# Reading an interface: a minibinder against a YfiT family bacillithiol transferase

Our starting design is a 68-residue minibinder that lays two helices against its target, a YfiT family bacillithiol transferase from Robertkochia. Nothing here is measured: every structure and every outcome is a computer prediction.

The target, possibly a single domain of the protein: MEKQELELLRYPIGRFVLPGKPSLEDVEKSISIIKAFPELLKGEVEGLDDAQLDTPYRPEGWTLRQVVHHVADSHMNAYIRFKWTLTEDTPEIKTYREGEWAKLPDVNGTPIEMSMSLLEALHRKWVYLLKALNPGQWQLVLYHPGFGKEIILSQLVCQYSWHCMHHLGHIRSLKESNNWP

The starting binder: MSESEKKKRKKYMRKMMIESLLPSAARYKGNGNSEVAQALLFMLLDILEKDPDLDFEKVIEEIMSALN

Here is the predicted structure of the unmutated complex.
């Protein structure tokens, strides 16, 4: 498979580009997407059997099962990063090795319902927090050592809105290419 | 693959995403889940804004038809 074809499979909605100055409207749209994501994800994966769930979304990529569990892990980290940034002065967040996390026993062969239930509760709590933030709080920053730069909370919420769409894209693209309902 | 071919494949993959998102939005709206339907429409519009090669007028017609 050519590098360009692999790029399209890895990034079905394109790579995330950090916005320069998200508007209030951008933030509100991002929160709406984050709020809807658990229901959207449920709609995409309920009814898939184990063979379908254990199909990689691209060559040498994660299975759909790994994608579902990864999103739960990723969004737990995101929620914590919001809380650190709201309570500390420009905290440095801890990155994590998502590839190694995807190999852990709570991912391999485990029911996706474990992560689906977690996402429902996590996103309810997360959205409640996000909707309560004032304009000044949306300007607070964290330092992301992986990017080597500061990230504003209004940018971070856009990043995780994209992350929701990004992984929905992986699931939808695989279902479409295999003609799965 | 030429730059033209890469662009065509990128457009095709985005089109597949949009065609999946729109029927889902119509289904959620029909089931009374208006907030979820709205979120899907926000995703769809965000994708459309990022892809100037889509036939925007035709996609808007499909959106309006699916919502009625």

The binder's first helix runs from target Q4, E5 and L8 across to target R172. Its second covers a largely nonpolar patch formed by target I33, L40, M165 and L168, with a salt bridge to target K35. We compare each design with the best so far, which we call the parent. Swaps always name binder residues.

## 1. K10W+Y28H+V36Y

With K10W+Y28H+V36Y, predicted binding suffers. In the parent, binder K10 rests on target L8, while binder Y28 and V36 both lean on target L40. The new design finds no dependable placement. Changing both neighbours of that leucine may spoil the fit, but we cannot single out a swap.

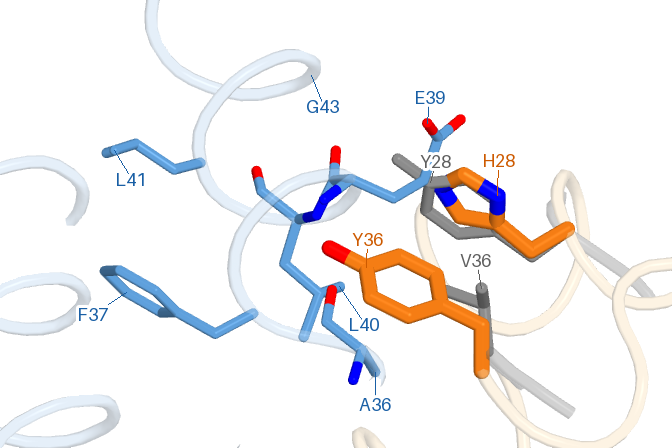
V36Y and Y28H, overlaid on the parent's pose near target E39 and L40, with old side chains gray, new ones orange and target residues blue. These views use one predicted model apiece and draw its polar contacts as dashes; the description keeps to bonds found in a majority of the models.

## 2. M1W+S20Q+A39L

With M1W+S20Q+A39L in place, the target is predicted to be engaged far less well. Binder S20 had been hydrogen bonding to target R172, M1 grazing target E2, and A39 sitting just within reach of target S32, I33 and A36. Every swap adds bulk, so crowding could explain why no clear pose emerges.

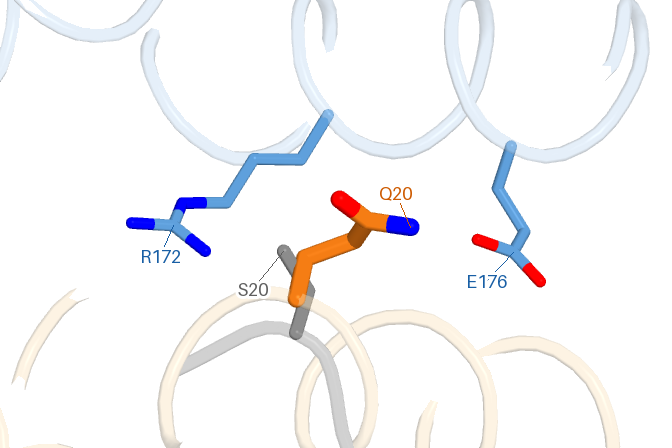
S20Q, overlaid on the parent's pose beside target R172 and E176.

## 3. M17L

With M17L, the modelled binder holds the target more firmly. Leucine lies against target G169 and R172, just as methionine did. Being branched and less flexible, it may fill the space over that glycine at a lower cost in mobility. Binder S20 and S24 give up their hydrogen bonds to target R172, and S20 now leans on target E176. This design becomes the parent.

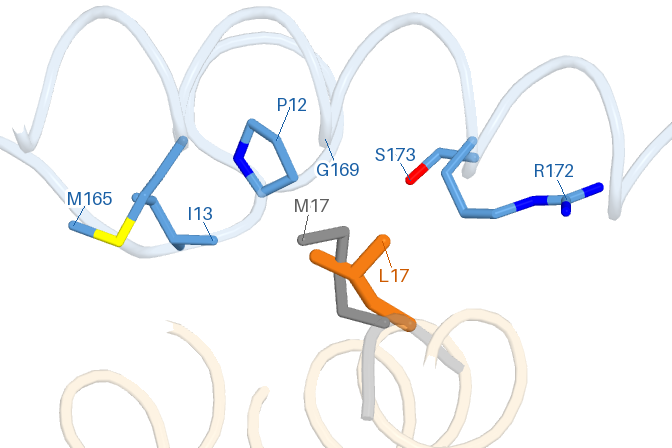
M17L among target P12, I13, M165, G169, R172 and S173.

## 4. K6R+A39I+L40K

With K6R+A39I+L40K, we expect much less avid binding. Binder K6 had rested on target Q4, and binder L40 against the target's own L40. Lysine brings a charge into that oily pairing, while isoleucine enlarges position 39 beside target I33. Either could be why the binder no longer settles.

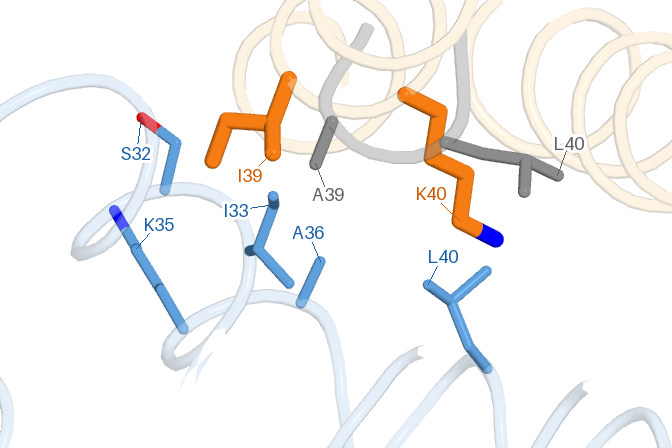
A39I and L40K near target S32, I33, K35, A36 and L40.

## 5. K10R+M43P+K50V

For K10R+M43P+K50V, predicted affinity goes sharply down, and the pose becomes uncertain. In the parent, binder K10 meets target L8, K50 skims target I13 and W162, and M43 nestles against target I33, M165 and L168. Proline is the natural suspect, since it removes that long side chain and tends to break helices, though it is not tested alone.

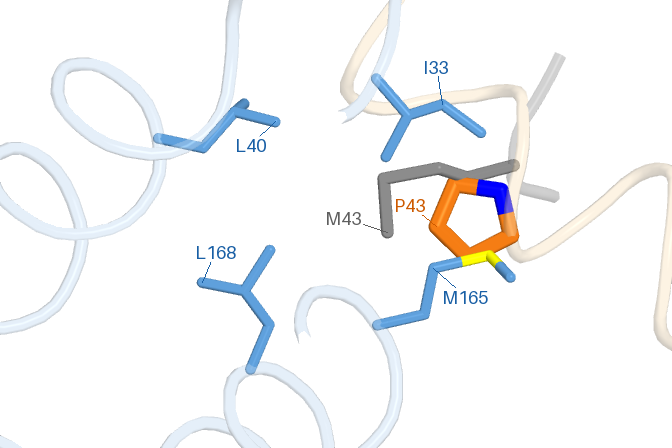
M43P, overlaid on the parent's pose near target I33, L40, M165 and L168.

## 6. Y28F

Y28F falls far short of the parent in predicted binding. The binder's tyrosine lies against target E39 and L40 and hydrogen bonds to the backbone of E39. Phenylalanine keeps the ring and drops only the hydroxyl, yet no reliable pose remains. We can infer that the hydroxyl helps locate this end of the helix.

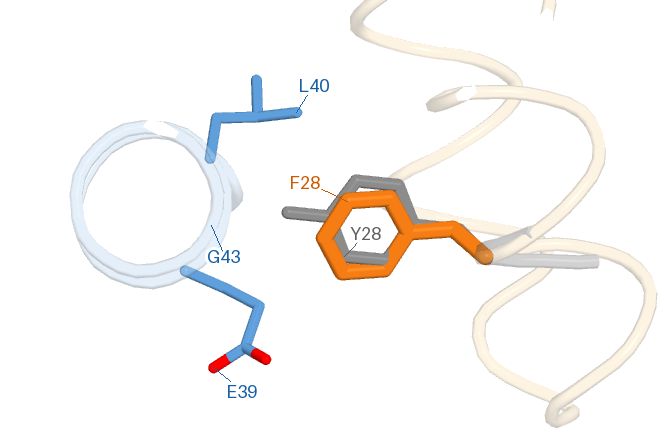
Y28F, overlaid on the parent's pose by target E39, L40 and G43.

## 7. M16V

With M16V, computed binding suffers badly, and the binder has no settled position. Binder M16 makes no lasting contact with the target in this parent, so contacts do not explain the result. Valine branches close to the backbone and suits helices poorly, which might unsettle the first helix.

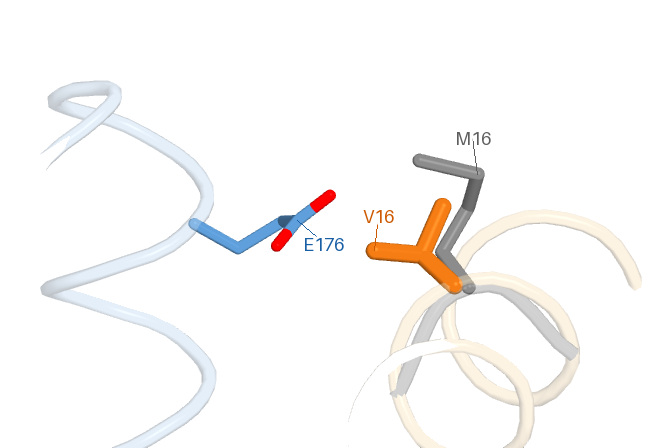
M16V near target E176.

## 8. R9H+R14L+S24K

With R9H+R14L+S24K in place, modelled engagement is far poorer. Binder R9 had formed a salt bridge with target E5, which the shorter, mostly neutral histidine is unlikely to keep. Binder R14 had only brushed the target's P12 to G14 loop, and S24 target E44. With no trustworthy pose, the blame stays unassigned.

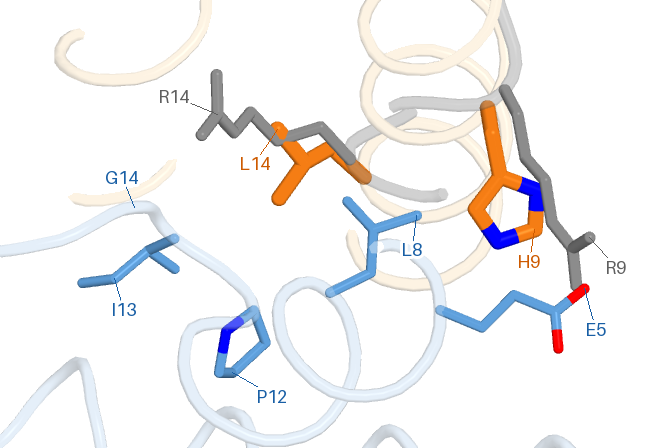
R9H and R14L, overlaid on the parent's pose near target E5, L8, P12, I13 and G14.

## 9. S20A+E35Q+F42L

With S20A+E35Q+F42L, the predicted hold is much looser, and no clear arrangement appears. Binder S20 had pressed on target R172 and E176, and F42 on target K29. Glutamine removes the charge that pairs binder E35 with target K35, and leucine offers less surface than a ring. Both losses may contribute.

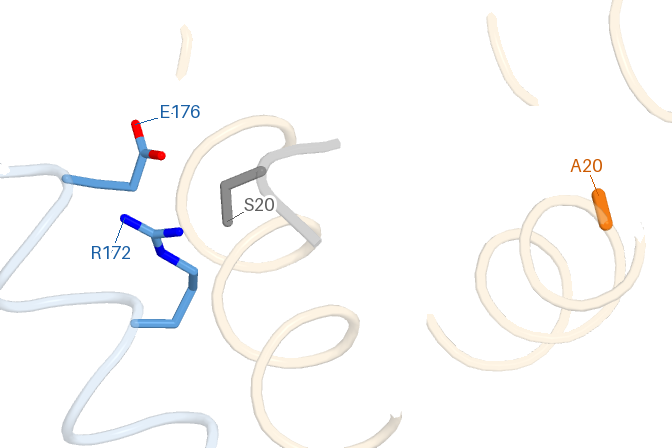
S20A, overlaid on the parent's pose beside target R172 and E176.

## 10. S24Q

With S24Q, the binder is expected to bind far less avidly, and its placement becomes unreliable. Binder S24 makes only glancing contact with target E44, so there is little to lose directly. Perhaps a long side chain lacks room here, which would also fit the lysine in design 8.

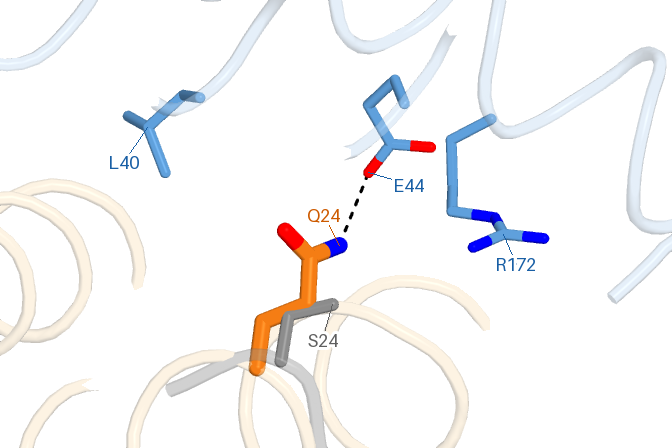
S24Q near target L40, E44 and R172.

## 11. K6V+V36N+F42Y

For K6V+V36N+F42Y, predicted affinity goes up. Valine at binder position 6 keeps the contact with target Q4. Binder V36 had lain against target A36, E39 and L40; asparagine stays on L40 and hydrogen bonds to E39, a good use of an amide where an oily patch meets an acid. At binder position 42, tyrosine extends the ring's contact from target K29 to S32 and I33.

Elsewhere, binder M1 gains a backbone hydrogen bond to target Q4, and binder R14 bonds to the backbone of target P12 and rests on I13. Binder Y28 loses its contact with target E39, hydrogen bond included, so that bond is not indispensable in every setting. The swaps share the credit, and all pass into the new parent.

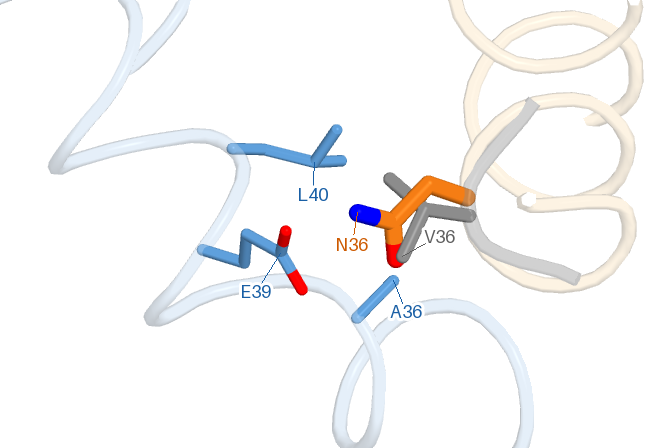
V36N beside target A36, E39 and L40.

## 12. R9Y+S20E+L21F

R9Y+S20E+L21F greatly underperforms the parent in predicted binding and yields no dependable pose. Tyrosine cannot keep binder R9's salt bridge to target E5. Glutamate at binder position 20 could pair with target R172, but also brings like charge near target E176. Phenylalanine may crowd the place where binder L21 meets that arginine.

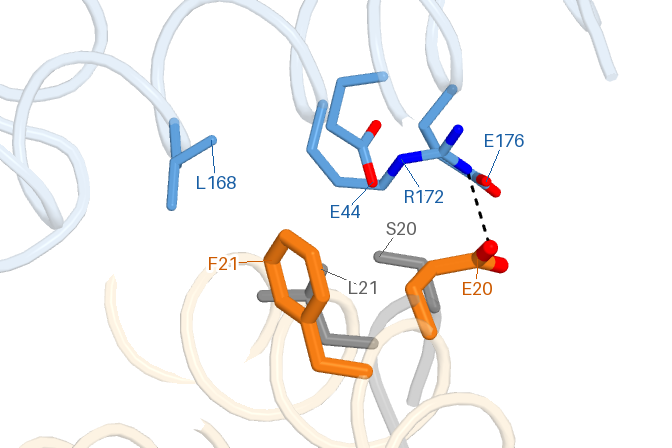
S20E and L21F near target E44, L168, R172 and E176.

## 13. V6A+R14M+Y42R

With V6A+R14M+Y42R, predicted binding drops steeply, leaving the pose in doubt. Alanine trims the binder side chain touching target Q4. Methionine lacks the donor groups that let binder R14 bond to the backbone of target P12. Arginine replaces the ring lying over target K29, S32 and I33, and may be repelled by the lysine.

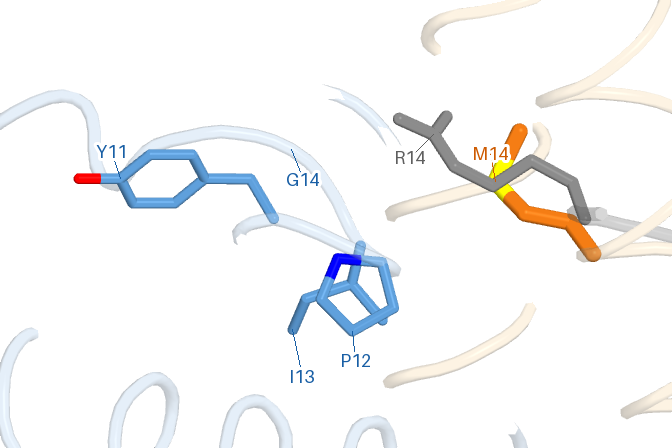
R14M, overlaid on the parent's pose by target Y11, P12, I13 and G14.

## 14. M43K

With M43K in place, the modelled complex is far weaker, with no stable placement. Binder M43 sits against target M165 and L168. Lysine is similar in length, but its charged tip is costly to bury among such residues. Together with the earlier proline, this suggests the site wants a nonpolar, helix-friendly side chain.

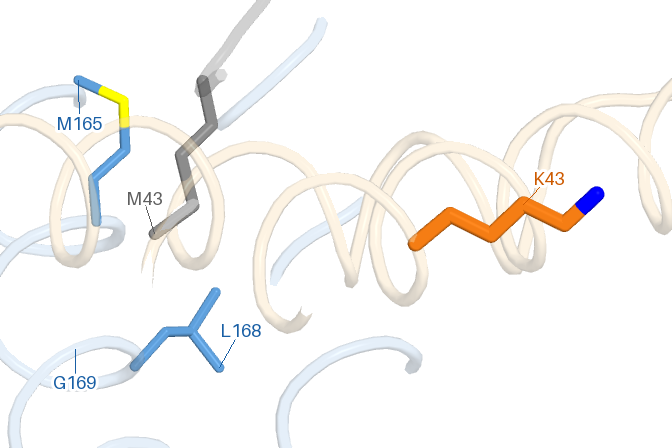
M43K, overlaid on the parent's pose near target M165, L168 and G169.

## 15. M16R+A39D+Y42F

With M16R+A39D+Y42F, the predicted grip is much less firm, and the pose is unresolved. In this parent, binder M16 touches target E176, A39 meets target I33, and Y42 spans target K29, S32 and I33. Arginine might suit the glutamate, and phenylalanine restores the original residue. Aspartate against isoleucine looks the likeliest problem, although we cannot isolate it.

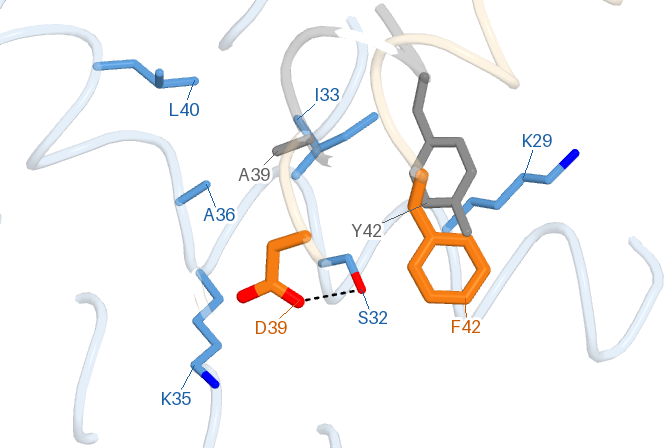
A39D and Y42F near target K29, S32, I33, K35, A36 and L40.

## 16. S20G

With S20G, we expect more avid binding. Serine had pressed against target R172 and E176, whereas glycine scarcely reaches them. Binder Y28 regains its hydrogen bond to the backbone of target E39, while binder R14 slips off target I13. Removing the side chain may let the helix seat more comfortably. That fits the losses with glutamine, alanine and glutamate here, though each came with other swaps. We keep the glycine.

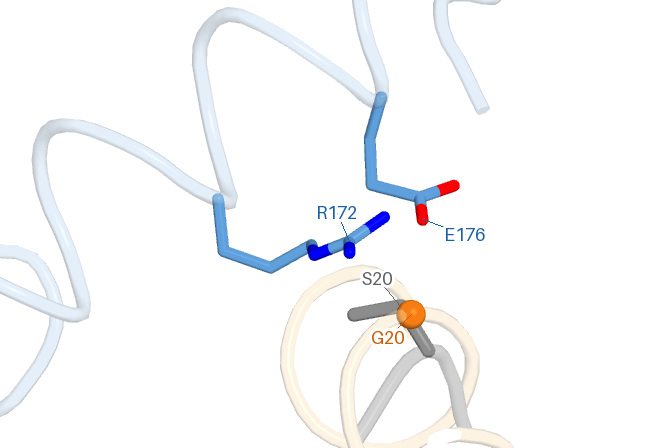
S20G beside target R172 and E176.

## What the target wants

The best design overall is design 16, carrying K6V+M17L+S20G+V36N+F42Y. Its pose is predicted with confidence, and its computed binding is far better than the start's.

The final binder: MSESEVKKRKKYMRKMLIEGLLPSAARYKGNGNSENAQALLYMLLDILEKDPDLDFEKVIEEIMSALN

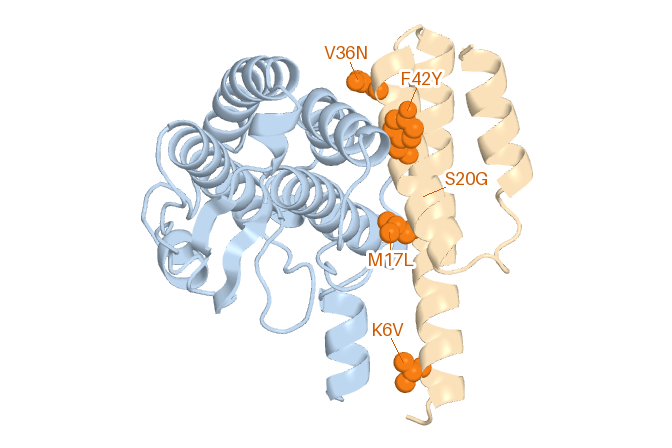
The whole final complex, with the target pale blue, the binder pale orange and side chains that differ from the start as orange spheres.

The predictions favor a nonpolar centre: binder M43 on target M165 and L168, binder L40 on target L40, and a small A39 against target I33. Binder L17 lies over target G169 and R172, L21 flanks that arginine, and position 20 does best with glycine. Further out, binder M13 covers target L8 and L9, and binder I47 meets target I13.

Around this centre, they favor matched polar groups. Binder R9 pairs with target E5, and binder E35 with target K35. Binder N33 and N36 hydrogen bond to target E39, and Y28 to its backbone, while binder Y42 spreads across target K29, S32 and I33.

They disfavor charge at binder position 43, removing the hydroxyl at 28, valine at 16 and a long side chain at 24. Less certainly, since these swaps come in groups, they argue against bulk at 20 or 39, charge at 39 or 40, proline at 43, and giving up either salt bridge.